# Side-chain preferences at a helical site on a dipeptidyl aminopeptidase

The chosen site on dipeptidyl aminopeptidase/acylaminoacyl peptidase poses a problem of mixed chemistry. Leucines and a proline form a nonpolar helical surface, with an arginine among them and a polar loop alongside, so a binder must exclude water from one patch while accommodating charges next to it. All structures and effects described here come from computation, and none has been measured experimentally.

Target sequence: MYLIRNGSESIEDQIANAPEGYPDGIGEAAFHMDVWDSAVAKLVSDGMVNPEKVGIIGFSRSGWYTEFILSHSKTRYRAATVADNVQYSLGEYWLLHSDSTIRGWETIYGGPPYGATLPNWLRYSISFNIDKIHTPLLMEEMGYGITDDNEQTPPLNLMQNYELFTGLNRLGRAVELYYYPYEQHQPDHPQARLESLQRNLDWYSFWLLGSEREMPADREQYDRWRLFRLRSDKSGTIPP

Starting binder, 68 residues: FIYDGIKEIIERSEVYDENGNLLMEDIKFYDKDGRKMILTALYNEKGEPVVFVTDYETGDTTFVIQLD

Predicted complex (target, then binder):
């Protein structure tokens, strides 16, 4: 399993160094896609990495980068996880927003999801590109004690992830959504943290190595995951 | 395993299975730059740990190389 966390230049520098064809705030996600894809290509070329056994992980803002990469990159990542992340989705824009949230999304796409900037939303937003994700995806969401803790975290965090979960599930893709109602930005209660970390390891072990752990906390997880794998095999599509 | 970036320990936790086997160690701390960090050791069925440090805010994770 190969885990990469992107370093952080300023967002302005990231956009300035983004590959061509990714305008406005999209350049941020495209910059990280270029970095990750180039690193994987180099390691494969050097014979250090099996291209059939590469995973990707995202947390918070990097969860958006991960979802962007899964929907736009030519690199075939074979398993992915995201946790407590923004998506810059259409559903978030209309349903889970404040005025500052709306402006943030418009900064990413160069404007609103109508009129002159609609083509940017159609091309780059996850809401219109769900069908391009073939990588098995585990999503984890935190409920912040089911109360807003004075950040702009939407009080309906589960609903924002549910758009992507529902779309991938409708397409018969391998997708899981776990909700931790009493965890903050990180699962930091010891038992919850162990469950989250172990489930992430179990996900990569299953998809990359074909391995299953004994006695998982979710006793039915492998029953579901085996069904996902069977659907992929019968469709003639092997997860990337 | 020894990690030398710890400035101030906030909390230490351990999780065990039903048979008393250690599953996870967790050290929450501030590093020398004041960032809230979590050092974690996860133990496999053979008792072998994977050790890593996670930035609480960003989720950035660094695996800890064992020092001789």
């Amino acid at each position: 399993m190969y885990l990469i966390r992107n370093g952080s230049e300023s967002i302005e520098d990231q956009i300035a160094n983004a590959p061509e064809g990714y305008p406005d705030g999209i350049g941020e996600a495209a910059f990280h896609m270029d970095v990750w894809d180039s690193a994987v290509a180099k390691l494969v070329s050097d014979g250090m990495v099996n291209p059939e056994k590469v995973g990707i992980i995202g947390f918070s803002r990097s969860g958006w980068y991960t979802e962007f990469i899964l929907s736009h990159s030519k690199t075939r990542y074979r398993a992915a996880t995201v946790a407590d992340n923004v998506q810059y989705s259409l559903g978030e824009y209309w349903l889970l927003h404040s005025d500052s949230t709306i402006r943030g999304w418009e900064t990413i796409y160069g404007g609103p999801p109508y009129g002159a900037t609609l083509p940017n939303w159609l091309r780059y937003s996850i809401s219109f590109n769900i069908d391009k994700i073939h990588t098995p995806l585990l999503m984890e969401e935190m409920g912040y004690g089911i109360t807003d803790d004075n950040e702009q975290t939407p009080p309906l965090n589960l609903m924002q992830n549910y758009e992507l979960f529902t779309g991938l599930n409708r397409l018969g893709r391998a997708v899981e959504l776990y909700y931790y109602p009493y965890e903050q930005h990180q699962p930091d209660h010891p038992q919850a943290r162990l469950e989250s970390l172990q489930r992430n390891l179990d996900w990569y072990s299953f998809w990359l190595l074909g391995s299953e752990r004994e006695m998982p906390a979710d006793r039915e997880q492998y029953d579901r995951w085996r069904l996902f794998r069977l659907r992929s095999d019968k469709s003639g599509t092997i997860p990337p | 395993f020894i990690y030398d970036g710890i400035k101030e320990i906030i909390e230490r936790s351990e999780v065990y299975d039903e048979n008393g086997n250690l599953l996870m160690e967790d050290i929450k701390f501030y590093d020398k730059d004041g960032r809230k960090m979590i050092l974690t050791a996860l133990y496999n069925e053979k008792g072998e740990p994977v050790v890593f440090v996670t930035d609480y805010e960003t989720g950035d994770t660094t695996f800890v190389i064992q020092l001789d």

The binder lays its strands against the target helix, with V15, L23 and M24 covering target L194, and M24 and V15 also reaching target P190. Each mutant is made from the running best and compared with it.

## The target loop around Q186 and D188

The first mutant, L23T+Y56H+E57D, has sharply reduced predicted binding. In the starting design, binder L23 rests on target L194, while binder Y56 lies against target Q186 and D188. The backbones of binder Y56 and E57 hydrogen-bond to target Q186 and H185, respectively. The mutant cannot be placed reliably, perhaps because threonine and histidine offer less nonpolar surface.

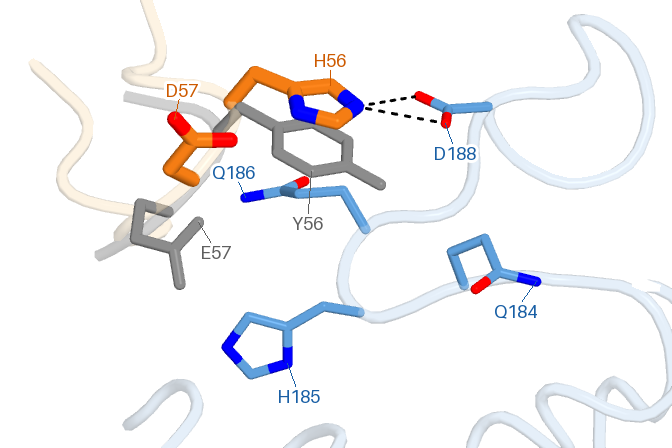
Y56H and E57D near target Q184, H185, Q186 and D188, with old side chains in gray, new ones in orange and target residues in blue. In every panel, a dashed line is a polar contact in that particular model; the discussion ignores those that don't recur across predictions.

D55Y+F63I is predicted to be deleterious. Binder D55 only grazes target Q186, as binder F63 does target L3, yet the mutant has no dependable binding mode. Such marginal contacts do not explain the loss.

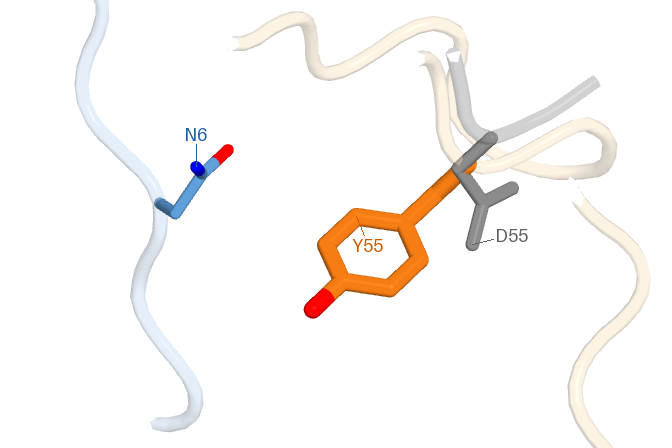
D55Y beside target N6.

With K28Y+F52D+Y56S, predicted binding is greatly reduced. Binder K28 had hydrogen-bonded to the backbone of target D188, and binder F52 had covered target L197. No convincing complex emerges. Aspartate would be costly to bury against leucine, and serine cannot replace the ring of Y56, although neither effect is isolated.

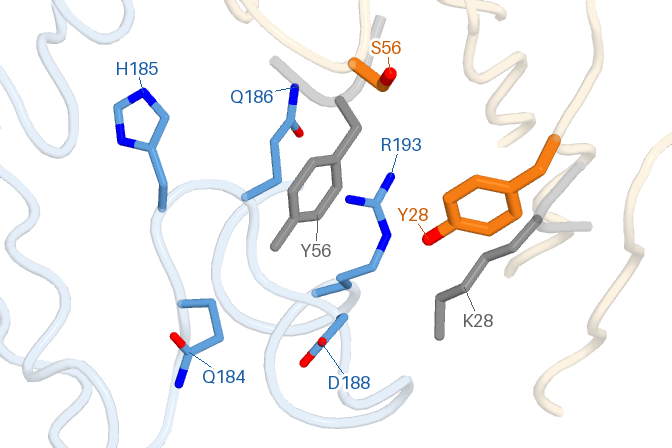
Y56S and K28Y with target Q184, H185, Q186, D188 and R193.

I38V+F52H+E57I is also predicted to be strongly deleterious, and its placement is uncertain. The edits shorten binder I38, which lies against target R193, and put a more polar ring opposite target L197. Weaker packing is a plausible cause, though the edit at binder E57, whose backbone bonds to target H185, may contribute.

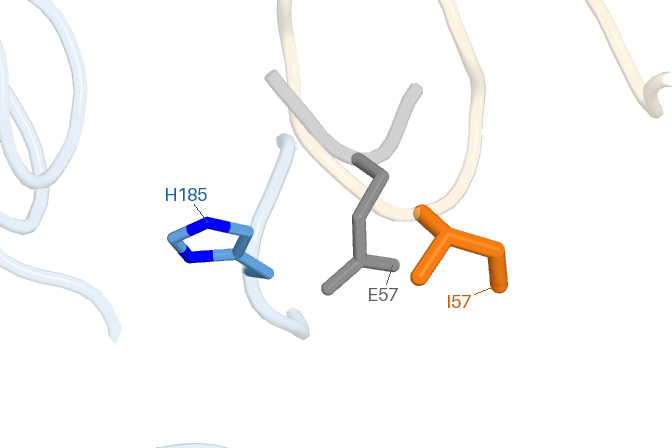
E57I next to target H185.

Predicted binding is greatly improved by K28W+T61I+I65K. Binder W28 gives up the lysine's hydrogen bond and packs against target P187 and D188, a surface that suits a broad indole ring. Binder I61 just reaches target L3, K65 has no persistent partner, and L42 loosens its contact with target L197. Tryptophan is the likeliest contributor, but the edits are not tested separately. All three enter the running best.

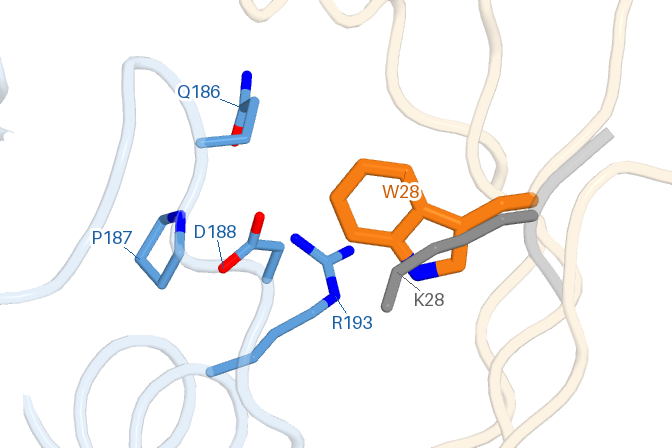
K28W among target Q186, P187, D188 and R193.

## Target R193 and its surroundings

S13D+D26E+L42I is predicted to be beneficial. Binder D13 stays on target P190. Binder E26 retains the salt bridge to target R193 and, being one methylene longer, also packs against it. Binder I42 sits against target L194, L197 and L201, which the leucine only brushed, and binder E45 gains a hydrogen bond to the backbone of target E214.

These gains appear to outweigh the loss of the hydrogen bond from binder T40 to target R193, and of packing by binder W28 on target P187 and binder I38 on target Q186. The three edits are carried forward.

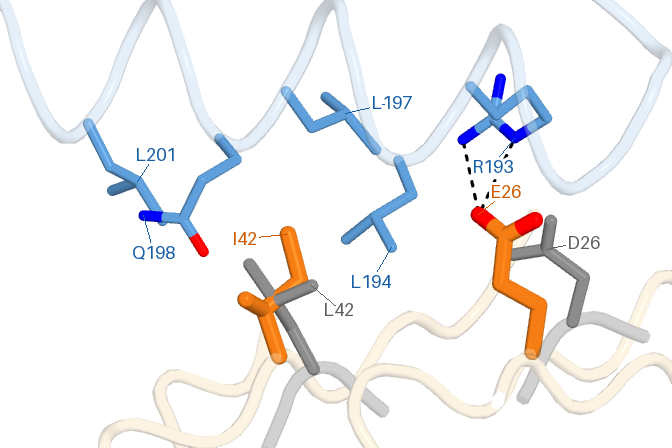
L42I and D26E with target R193, L194, L197, Q198 and L201.

Predicted binding is improved again with E11K+D68N, which becomes the running best. Neither original residue holds a steady contact, nor does binder N68, and binder K11 only skims target D188. The contacts explain little, but both edits make the binder less negative, which may help near that aspartate.

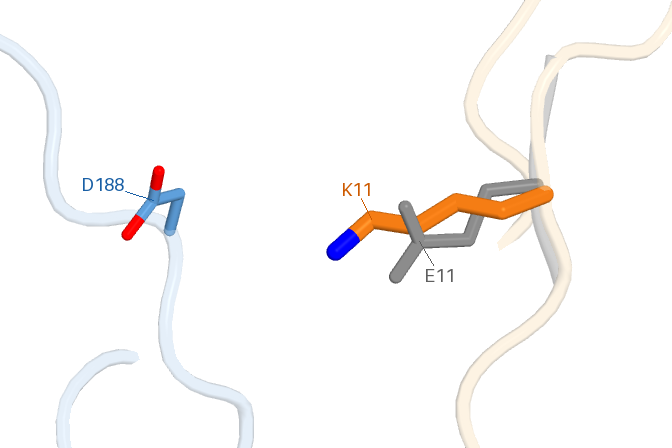
E11K near target D188.

T40S+F52L+E57D leaves predicted binding essentially unchanged and is not retained. Binder L52 covers target L197 as the phenylalanine did, suggesting that an aromatic ring is dispensable here. Binder positions 40 and 57 remain marginal, near target R193 and L197 and near target F59, respectively. Small rearrangements elsewhere include binder V50 gaining target L201 and binder I42 losing target L194.

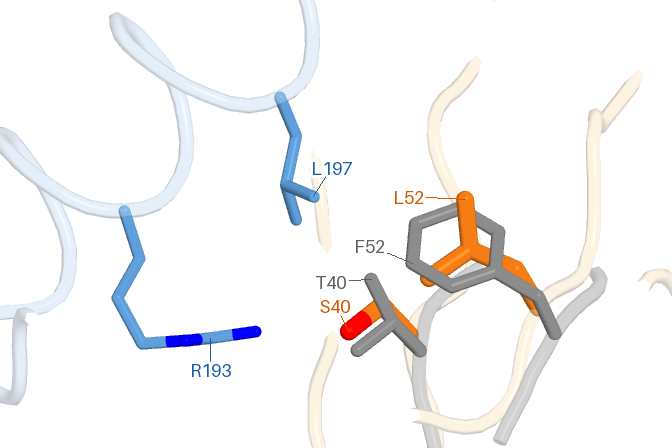
T40S and F52L opposite target R193 and L197.

For E26R+F63K, predicted binding is severely reduced. Binder F63 has no steady partner, whereas binder E26 both packs against and ion-pairs with target R193. Arginine would turn that attraction into repulsion, a likely reason that no reliable complex forms, although burying a lysine or disturbing the fold at position 63 could also matter.

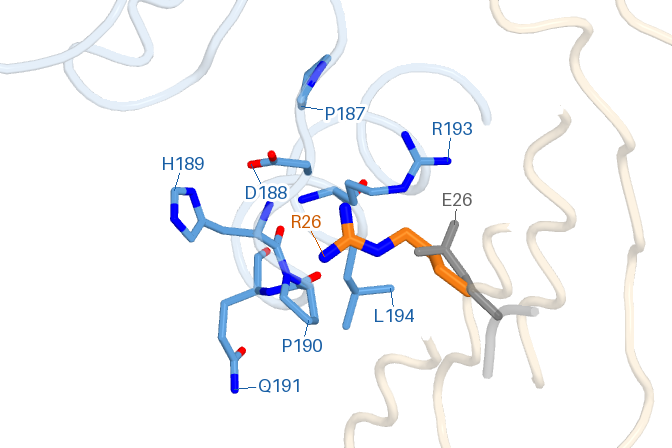
E26R, laid onto the earlier design's pose, with target P187, D188, H189, P190, Q191, R193 and L194.

## The rim and the surface around target L197

I2E+E57D is predicted to be neutral. Binder position 2 stays clear of the target, and D57 grazes target F59 just as the glutamate did. Neither side chain appears to carry this interface, and the running best stands.

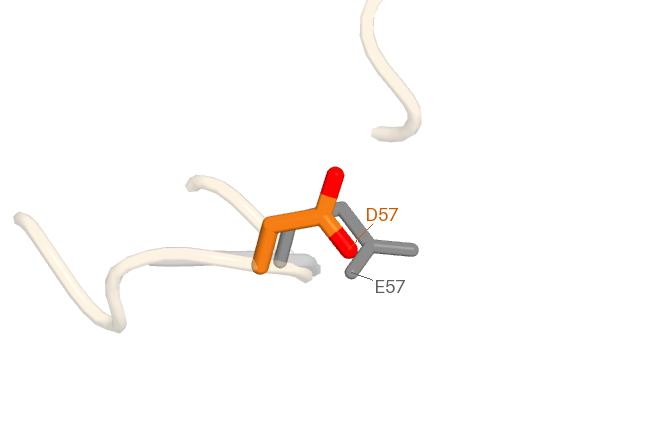
E57D, with no target residue close enough to be drawn.

Predicted binding is likewise unchanged by F52L+T62I, which is set aside. Binder L52 now makes only light contact with target L197, while binder V50 gains packing on target L201, possibly in compensation. Binder position 62 has no lasting contact with either side chain.

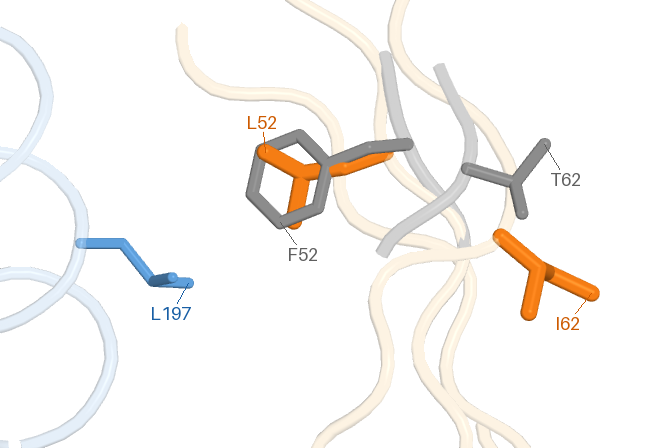
F52L and T62I, shown with target L197.

T40S+V53L+T62I is predicted to be neutral as well and is not carried forward. Binder S40 remains at the fringe of target R193 and L197, L53 finds no partner, and I62 brushes target I4. Binder M24, I42 and V50 gain packing on target R193, Q198 and L201, respectively, while binder W28 loses R193. Additional contacts do not necessarily bring a predicted gain.

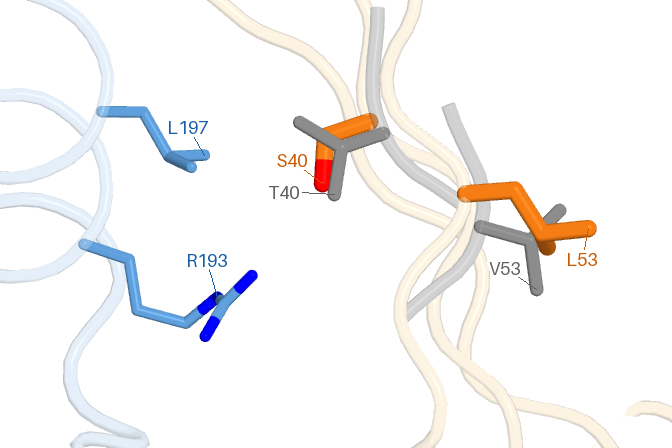
T40S and V53L, shown with target R193 and L197.

## The target helix and its flanking loops

Predicted binding is greatly reduced in L23K+E26Q+D60Y. Binder K23 scarcely reaches target L194, which the leucine had covered, and Q26 keeps only a hydrogen bond to target R193. Binder Y60 loses the aspartate's light contact with target I4, R5 and N6.

The binder shifts, and its D13 takes over the salt bridge to target R193. Its M24 moves from target P190 to R193, while W28 leaves target D188 and I38 leaves R193. A substitute ion pair apparently cannot make up for this disrupted packing.

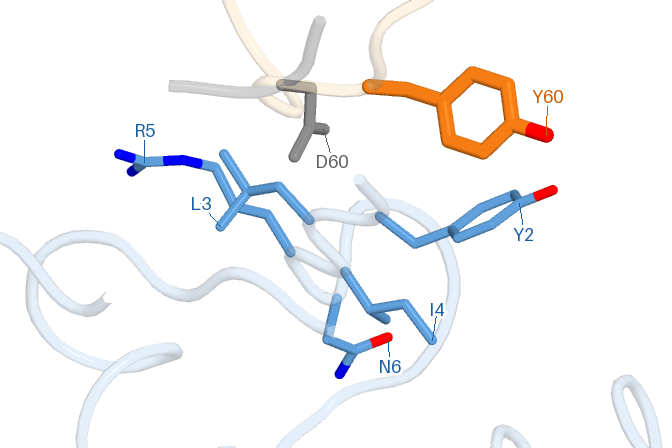
D60Y with target Y2, L3, I4, R5 and N6.

D13N+E45L+D60E is predicted to be highly deleterious and yields no trustworthy pose. Binder D13 sits on target P190, binder E45 skirts target R213, E214 and M215, and binder D60 skirts target I4, R5 and N6. Removing two negative charges near target arginines may matter, but the contacts alone do not account for so large an effect.

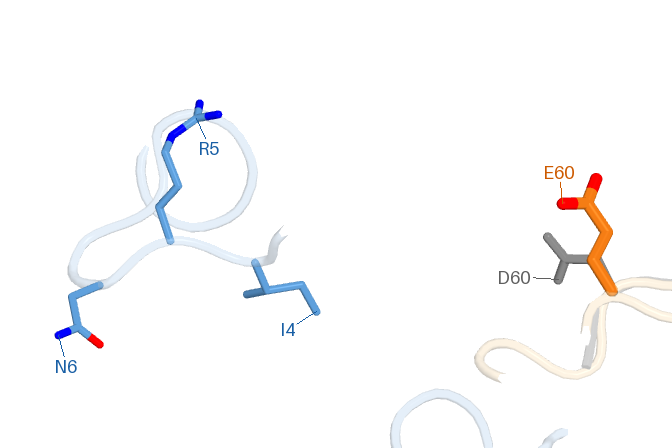
D60E beside target I4, R5 and N6.

With I42F+F52L+G59V, predicted binding is again much reduced, and the binder's position is unresolved. Binder positions 42 and 52 both face target L197, and F52L has been tolerated in other combinations. Suspicion therefore falls on the bulkier F42 or on binder V59, which adds a branched side chain where glycine lay close to target F59 and Q186.

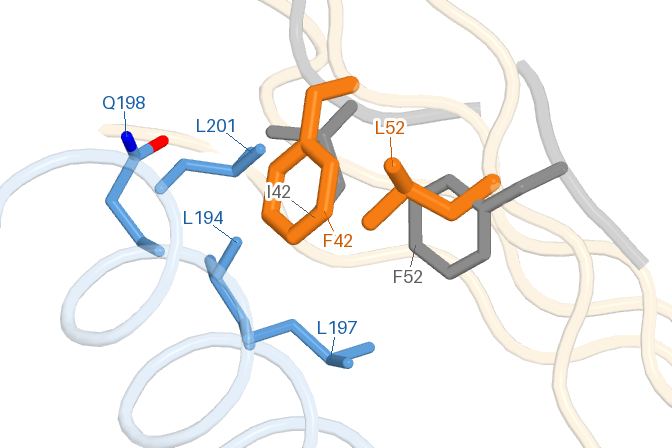
I42F and F52L, laid onto the earlier design's pose, with target L194, L197, Q198 and L201.

I38E+E45D+Y56L is predicted to be strongly deleterious, with no well-defined complex. Glutamate might be expected to suit target R193, but it replaces the nonpolar packing of binder I38 against that residue. Leucine also removes the binder's ring from target Q186. Either loss seems more consequential than shortening the peripheral binder E45.

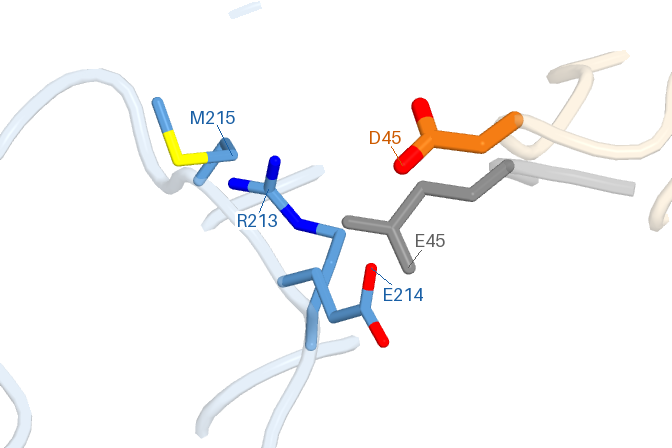
E45D near target R213, E214 and M215.

I42F+E45K reduces predicted binding. Binder F42 keeps target L194, L197 and L201 and adds Q198, while binder K45 loses the light contact with the target's R213 loop. Binder M24 trades target P190 for R193, W28 trades R193 for P187, and I38 gains Q186. The larger ring may displace the sheet, or the reversed charge may be unfavorable. Because F42 still permits a defined complex here, G59V becomes the likelier cause of the earlier loss of one.

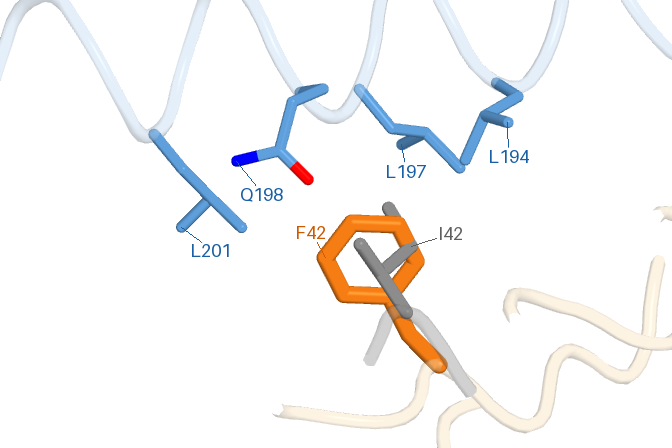
I42F against target L194, L197, Q198 and L201.

## The complete interface

The best design overall carries E11K+S13D+D26E+K28W+L42I+T61I+I65K+D68N. Its interface is modelled with confidence, and predicted binding is greatly improved over the start.

Final binder: FIYDGIKEIIKRDEVYDENGNLLMEEIWFYDKDGRKMILTAIYNEKGEPVVFVTDYETGDITFVKQLN

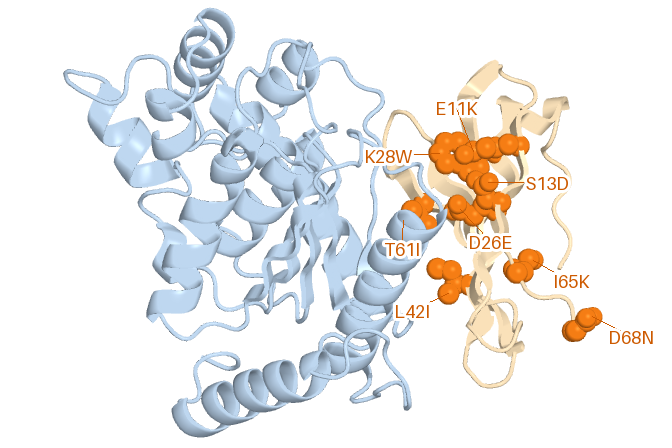
The final complex, with the target in pale blue, the binder in pale orange and side chains that differ from the start as orange spheres.

The predictions favor nonpolar cover for target P190, L194, L197 and L201, supplied by binder V15, L23, M24, I42 and F52, with leucine also tolerated at 52. Target R193 appears best served by a carboxylate together with packing, from binder E26, I38 and W28. At the adjoining target loop, the favored arrangement has aromatic binder residues, W28 on D188 and Y56 on Q186. Binder D13 rests on target P190, while positions 2, 40, 53, 57 and 62 accept some variation.

Because every mutant combines edits, the cautions are inferences. The predictions disfavor polar or charged residues at binder positions 23, 38 and 52, loss of the acid at 26, and replacement of Y56. They also argue against extra bulk at 42 or 59, and against assuming that lightly engaged residues such as D55, D60 and E45 can be changed freely.